A protein surface that mixes polar groups with greasy ones poses an awkward problem: a binder has to cover the hydrocarbon while compensating the polar groups for the water they lose. This site on a TolC family protein from Rhodocytophaga offered such a mixture, spread over helices, strands and loops. The binder was a nanobody. All structures and outcomes here came from computation, and none was measured.

Target: MPPSLKSFINSCLFLCLFIVQACTSDVEETQVLEAAQAYARQNSDIAVNIQAESILEDYARVKVTPKNPGEADEALMYLKKVKGRWEGISLGTGFSPEDYEKLGIPEKIR

Starting nanobody: QVQLQESGGGLVQAGGSLRLSCAASGSISSNNPMGWYRQAPGKQREFVAISAQVGKFYAGSVKGRFTISRDNAKNTVYLQMNSLEPEDTAVYYCNVYLQGERYWGQGTQVTVSA

Predicted complex (target, then binder):
Amino acid sequence: MPPSLKSFINSCLFLCLFIVQACTSDVEETQVLEAAQAYARQNSDIAVNIQAESILEDYARVKVTPKNPGEADEALMYLKKVKGRWEGISLGTGFSPEDYEKLGIPEKIR
Amino acid sequence: QVQLQESGGGLVQAGGSLRLSCAASGSISSNNPMGWYRQAPGKQREFVAISAQVGKFYAGSVKGRFTISRDNAKNTVYLQMNSLEPEDTAVYYCNVYLQGERYWGQGTQVTVSA
Repeated sequence: MPPSLKSFINSCLFLCLFIVQACTSDVEETQVLEAAQAYARQNSDIAVNIQAESILEDYARVKVTPKNPGEADEALMYLKKVKGRWEGISLGTGFSPEDYEKLGIPEKIR
Repeated sequence: QVQLQESGGGLVQAGGSLRLSCAASGSISSNNPMGWYRQAPGKQREFVAISAQVGKFYAGSVKGRFTISRDNAKNTVYLQMNSLEPEDTAVYYCNVYLQGERYWGQGTQVTVSA
């Protein structure tokens, strides 16, 4: 097998892995954002924009920003995947170490 | 069926402090967000603060001056208001989010004089 053909085949395998990883990340992020919007509505009537910041295993952190500036401060929301579905578990501008421990939030996304 | 009773409002000079309380009765739990909104004369009701299941969330205009806290054993939420300004004058309403709806108290008047 010529060296140039072997190198080409290896490059195609790496590219395919990146494409699959990107597709699964987009689907997971969409599910997180949909759950985050639902949880935000449970906590206030304020219209918000939500931006995913981290997804780590069964936990996610998103940033929540009011659509009308000055209506409220930006906040963080944490979500947990339970039985295959994402659910909001906390929303606020600050959390204590005790809050993180009670919720089981991984240190890497605190 | 939820009933909310606010207390602690009153008249205070600018720079002063007040602490509001809201006791909830009925079938609620620590999982039900509770919070405060306010309505000044001639204005729409606006968000002040909310205590989520865990975590707290504030309006930008009250950040650093107001602190929400909650006693889940008593189903009571508190609003500590410091460094009060005349613009904080309003009727303050307690609320709880339960089963897809918000329930409101009757309100307590806060008046901040110059």

Numbering runs sequentially along each chain, without an antibody scheme. Mutations are always in the nanobody, and each candidate was built on and compared with the best design so far, the parent.

## Candidate 1: G55F and A59Y

Two small CDR2 residues became aromatic in the starting design, which had no reliable pose and so no contacts to assign. The candidate ranked worse. It too lacked a credible pose, leaving no structural explanation.

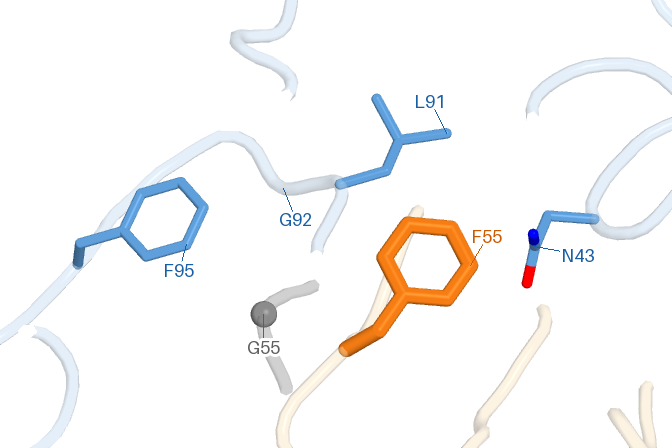
G55F near target N43, L91, G92 and F95, with the old side chain in gray, the new in orange and the target in blue. These views use one predicted model apiece and draw its polar contacts as dashes; the text follows the consensus of the predictions, so the two can differ.

## Candidate 2: P33N and Y97N

Asparagine replaced P33 in CDR1 and Y97 in CDR3, neither of which had defined contacts. This was a far better predicted binder and became the parent. A clear pose emerged, with both asparagines hydrogen bonding to target N43, and N33 also to target Y39. Small amides plausibly suited this polar helix, though their contributions were not separated.

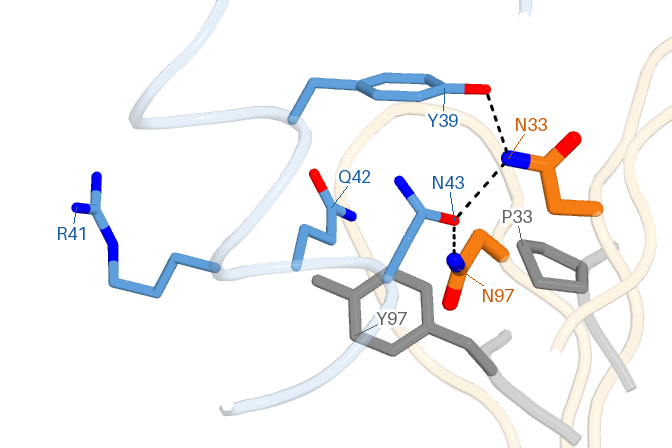
P33N and Y97N beside target Y39, R41, Q42 and N43.

## Candidate 3: V54T and N97V

V54 had nestled against target D99, K102 and L103, while N97 bonded to target N43. The variant was predicted to bind far more weakly. Its pose dissolved, perhaps because threonine put a hydroxyl into a nonpolar contact, or because valine could not replace the amide's bond.

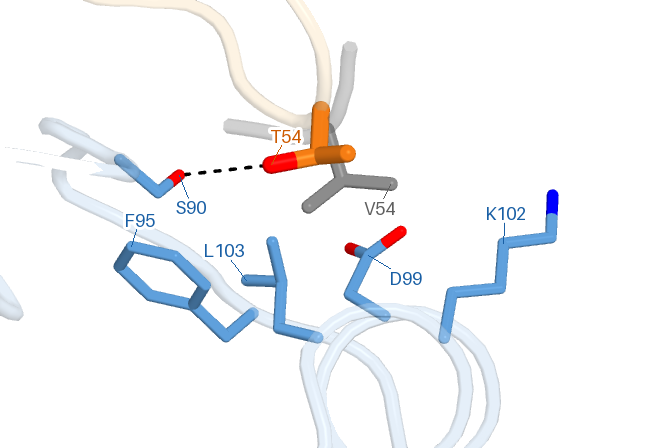
V54T with target S90, F95, D99, K102 and L103.

## Candidate 4: N97F and R102Q

These mutations removed N97's bond to target N43 and R102's salt bridge with target D45. The pair ranked worse. In a shifted pose, F97 lay against target N43 and S44, Q102 bonded to D45, and binder N33 lost its earlier bonds. Disturbing that polar network may have been the cost.

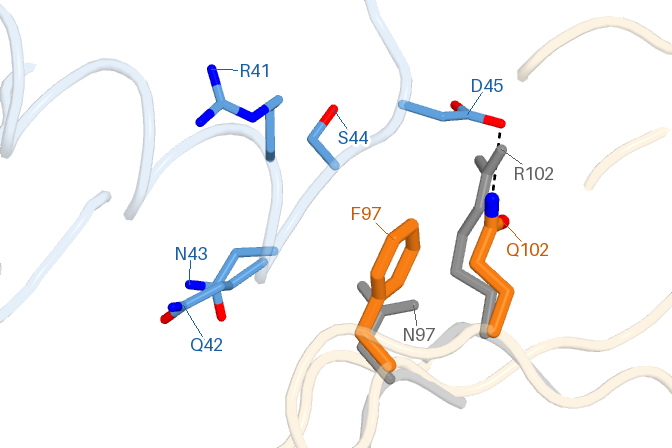
N97F and R102Q near target R41 through D45, with the old binder laid onto the new pose.

## Candidate 5: A59Y and N97W

A59 had only grazed target E71 and A72, and N97 held target N43. With both enlarged, the design was expected to be a much weaker binder. No dependable pose remained, and either ring might have been too bulky.

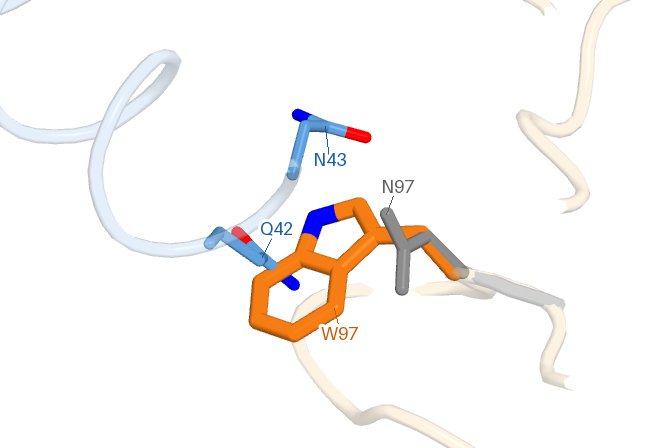
N97W near target Q42 and N43, with the variant laid onto the parent's pose.

## Candidate 6: A52D

A52 in CDR2 sat just within reach of target Y39, I89 and S90. Aspartate made a better predicted binder and was carried forward. D52 hydrogen bonded to target Y39, S90 and the L91 backbone, while binder K56 gained a backbone pairing with L91. A short carboxylate apparently satisfied donors that alanine could not, helping to seat CDR2 along the strand.

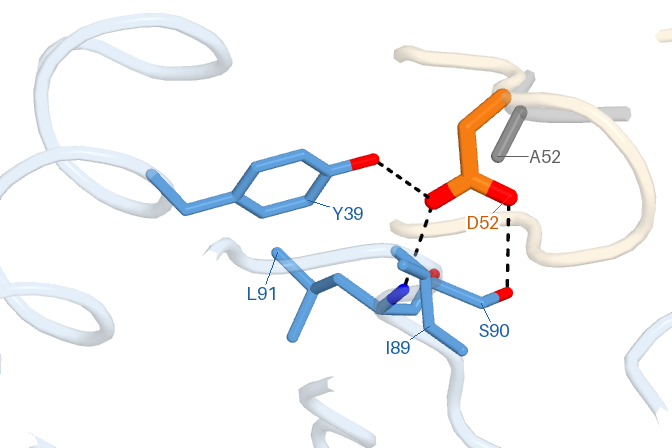
A52D among target Y39, I89, S90 and L91.

## Candidate 7: I50R and F57S

I50 had rested on target N43, and F57 had covered target S44, A72, A75 and L91. The result was a poorer predicted binder. R50 still reached N43, but S57 merely brushed target T93, and the bonds from binder N33 and N97 to N43 disappeared. Lost ring packing and disruption by arginine were both plausible causes.

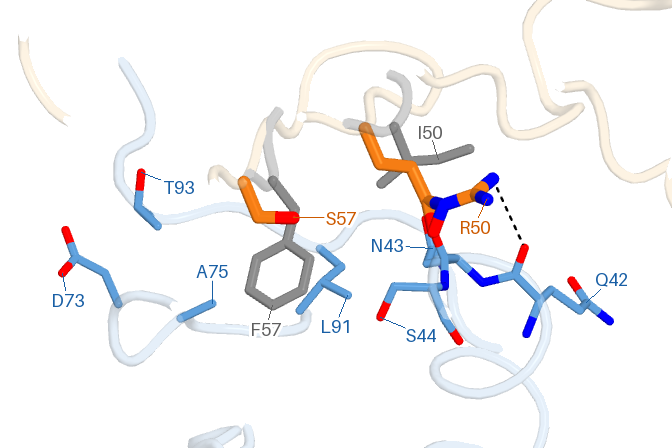
F57S and I50R with target Q42, N43, S44, D73, A75, L91 and T93.

## Candidate 8: N33M and Y58F

N33 had bonded to target Y39 and N43, whereas Y58 hardly met target E71 and A72. This candidate ranked worse. M33 touched the same partners without hydrogen bonds, binder N97 lost its bond to N43, and F58 stayed peripheral. The long methionine may have unsettled the arrangement around N43.

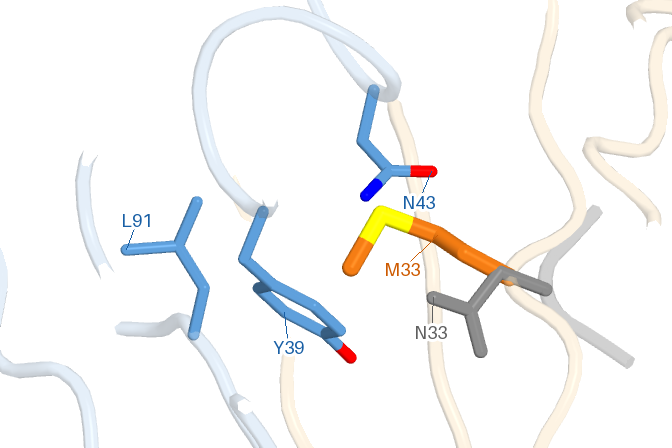
N33M beside target Y39, N43 and L91.

## Candidate 9: I50L and D52I

I50 lay on target N43, and D52 bonded to target Y39, S90 and L91. Predicted binding was far weaker. L50 kept its contact, but I52 offered only packing and a backbone bond to S90, and binder K56 lost its pairing with L91. Covering polar groups with hydrocarbon was the likely problem.

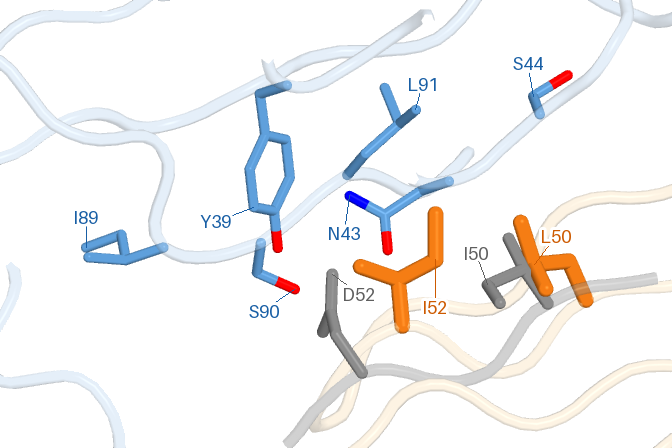
D52I and I50L with target Y39, N43, S44, I89, S90 and L91.

## Candidate 10: F57L and N97K

F57 spanned the target patch around A75, while N97 bonded to target N43 and the Q42 backbone. The design was expected to be a weaker binder. K97 held on to Q42 but not N43, and L57 only skimmed the patch, suggesting that leucine lacked the ring's reach.

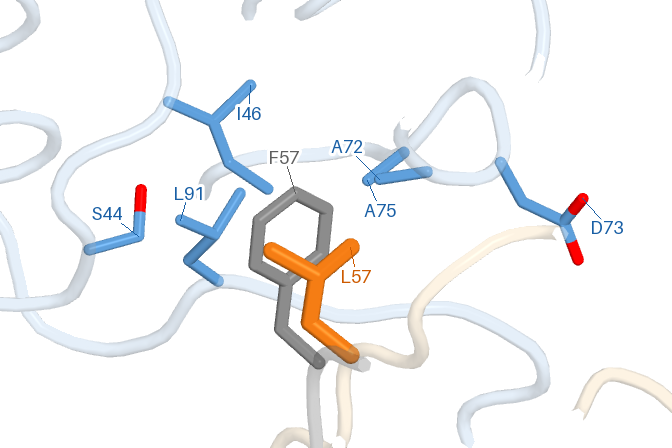
F57L over target S44, I46, A72, D73, A75 and L91.

## Candidate 11: F57Y and G100A

F57 covered that same patch, and G100 in CDR3 scarcely reached target Q42. The ranking was essentially unchanged, so the parent stayed. Y57 preserved the packing and added a bond to the target D73 backbone, while A100 remained marginal. The new bond may only have repaid the water it displaced.

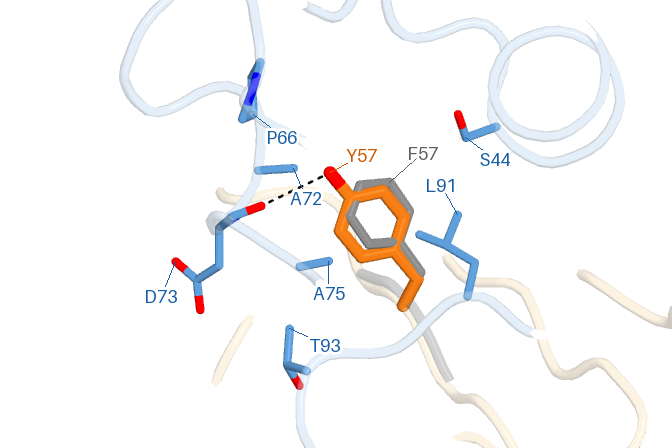
F57Y with target S44, P66, A72, D73, A75, L91 and T93.

## Candidate 12: D52W and G55L

D52 linked target Y39 to the strand, where G55's backbone bonded to target S90. The variant ranked far worse. It had no trustworthy pose, probably because this close approach left little room for large side chains.

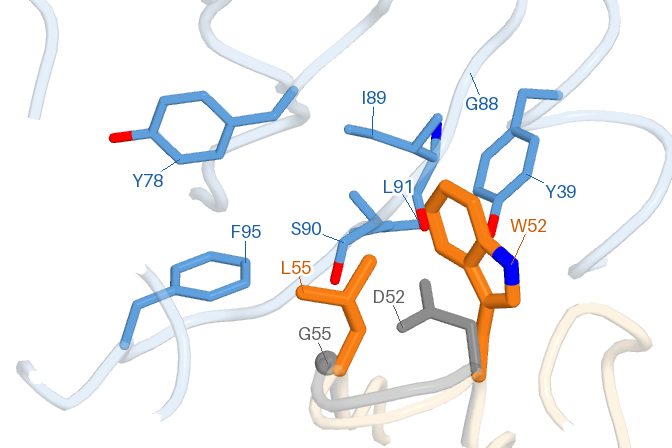
D52W and G55L near target Y39, S90, L91 and F95, with the variant laid onto the parent's pose.

## Candidate 13: N33P and N97F

Both asparagines had bonded to target N43, with N33 also engaging target Y39 and N97 target Q42. The candidate was predicted to bind more tightly and became the parent. P33, the starting residue, rested on N43, and F97 on Q42. Binder Y37 gained a bond to the target D45 backbone and Q53 met target K102, although binder R102 lost its salt bridge. With D52 present, the amides' bonds seemed dispensable, and proline may have steadied CDR1.

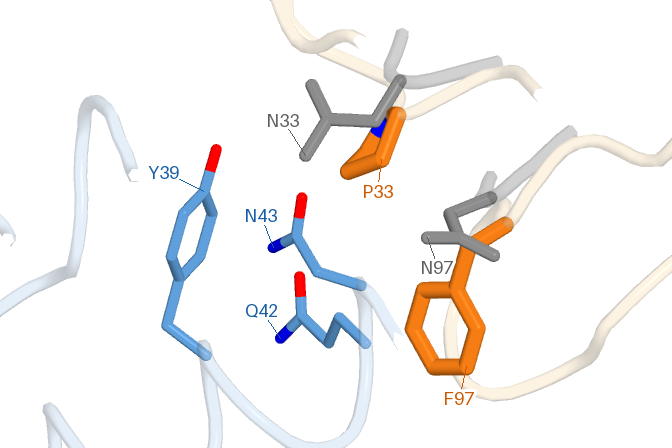
N33P and N97F beside target Y39, Q42 and N43.

## Candidate 14: G55T and F57Y

G55 had bonded through its backbone to target S90, and F57 covered its usual patch. This was a far poorer predicted binder. T55 bonded to target S90 and L91 and Y57 to D73, but binder K56 lost its backbone pairing with L91 and T93. Since F57Y had been tolerated earlier, threonine was the likelier cause, perhaps prying the backbones apart.

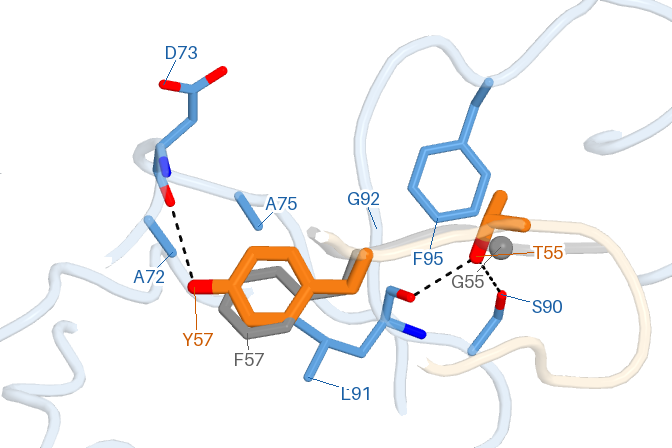
F57Y and G55T with target A72, D73, A75, S90, L91, G92 and F95.

## Candidate 15: F97N

F97, which leaned on target Q42, returned to asparagine. Predicted binding held about level, and F97 was retained. N97 leaned on Q42 too, hinting that the gain in candidate 13 owed more to proline than to phenylalanine.

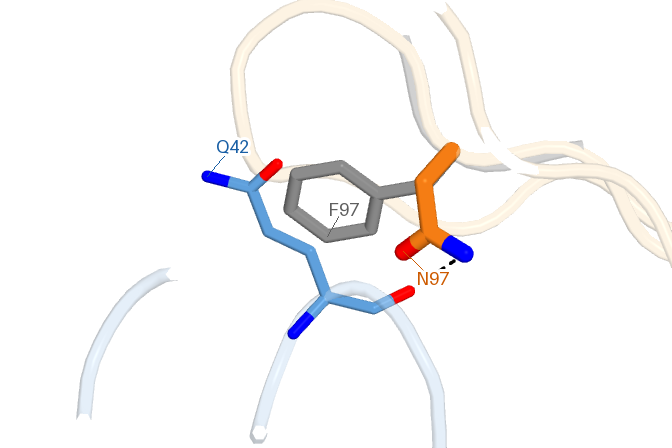
F97N beside target Q42.

## Candidate 16: D52I and F57L

D52 supplied the bonds to target Y39, S90 and L91, and F57 the broad packing nearby. The design was expected to be a far weaker binder. I52 again could not make side-chain hydrogen bonds, and L57 rested only on target A72. Both losses probably contributed.

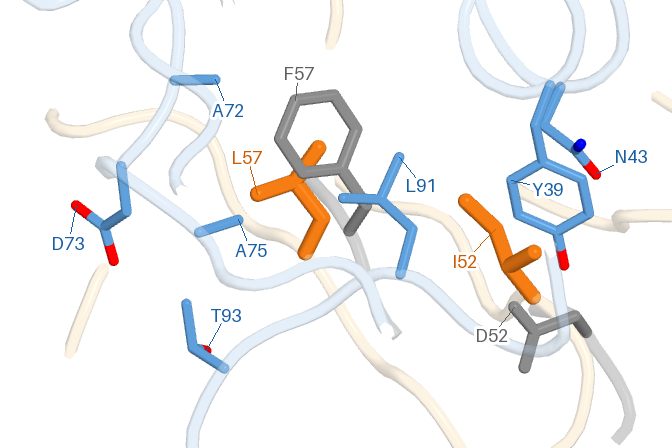
D52I and F57L with target Y39, N43, A72, D73, A75, L91 and T93.

## Candidate 17: Y58I and R102L

Y58 sat at the fringe near target E71 to D73, and R102 bonded to the backbone of target R41 and Q42. The candidate ranked about the same and was not kept. I58 remained at the fringe and L102 made no lasting contact, so the arginine's bonds seemed to be worth little.

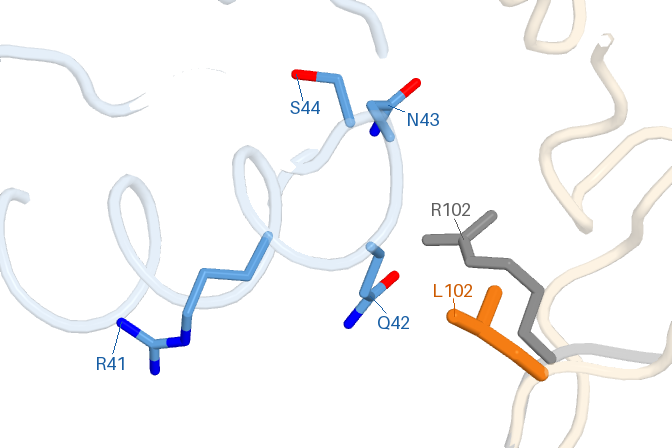
R102L near target R41, Q42, N43 and S44.

## Candidate 18: R102N

Here R102, with those same backbone bonds, was replaced alone. The predicted binder was neither better nor poorer, and arginine stayed. N102 found no stable partner, supporting the idea that this parent did not depend on the position.

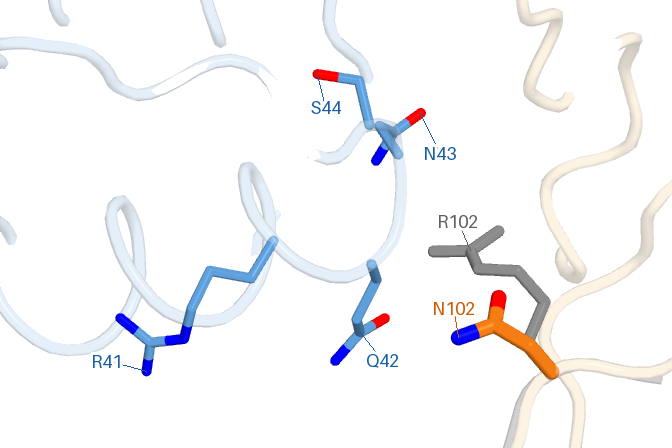
R102N near target R41, Q42, N43 and S44.

## Candidate 19: I50F and Y58Q

I50 packed against target N43, while Y58 lay at the edge of the interface. The ranking barely moved, and the parent stood. F50 extended its contact to target L91 and Q58 stayed peripheral. The contacts did not explain why the extra packing brought no gain.

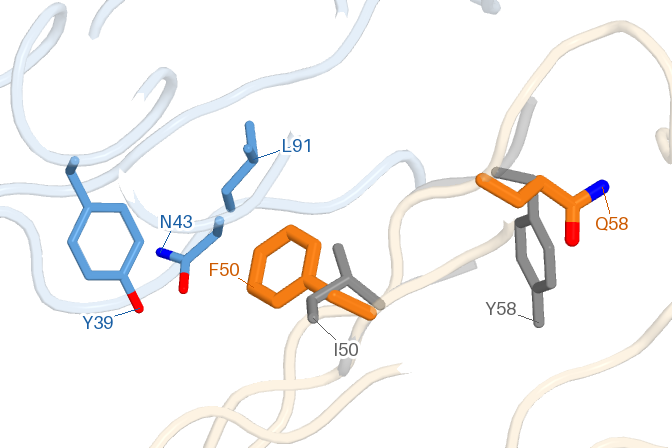
I50F with target Y39, N43 and L91.

## What the target wants

The best design was candidate 13, a far better predicted binder than the start, with a confidently modelled interface. Its net mutations were just A52D and Y97F.

Final nanobody: QVQLQESGGGLVQAGGSLRLSCAASGSISSNNPMGWYRQAPGKQREFVAISDQVGKFYAGSVKGRFTISRDNAKNTVYLQMNSLEPEDTAVYYCNVFLQGERYWGQGTQVTVSA

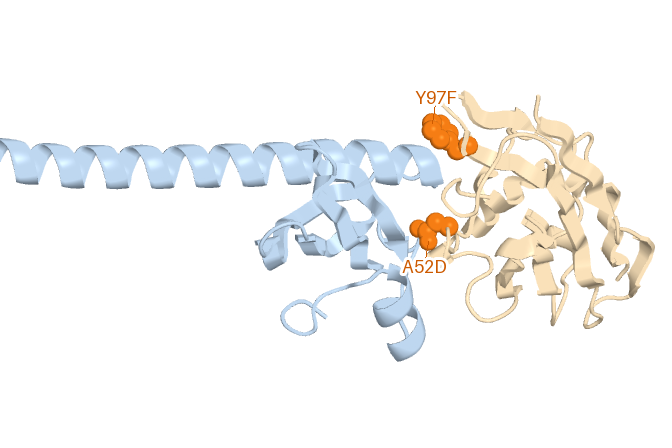
The final complex, with the target in pale blue, the binder in pale orange and side chains that differ from the start as orange spheres.

The predictions favored an interface carried by CDR2. They called for a short hydrogen-bond acceptor, aspartate, at binder position 52 to meet target Y39, S90 and L91, and glycine at 55, apparently letting K56 pair with the target backbone. They also favored valine at 54 against target F95, D99, K102 and L103, and phenylalanine or tyrosine at 57 over target A72, A75 and L91. Framework residues Y37, F47, G60 and K63 added contacts with the target's loops.

Against the polar helix, the predictions preferred proline at 33 once D52 was present, and accepted phenylalanine or asparagine at 97. Positions 58 and 102 were permissive in the final design. The changes to avoid, though tested only in paired mutations, were hydrophobic residues at 52, added bulk at 55 and loss of the ring at 57.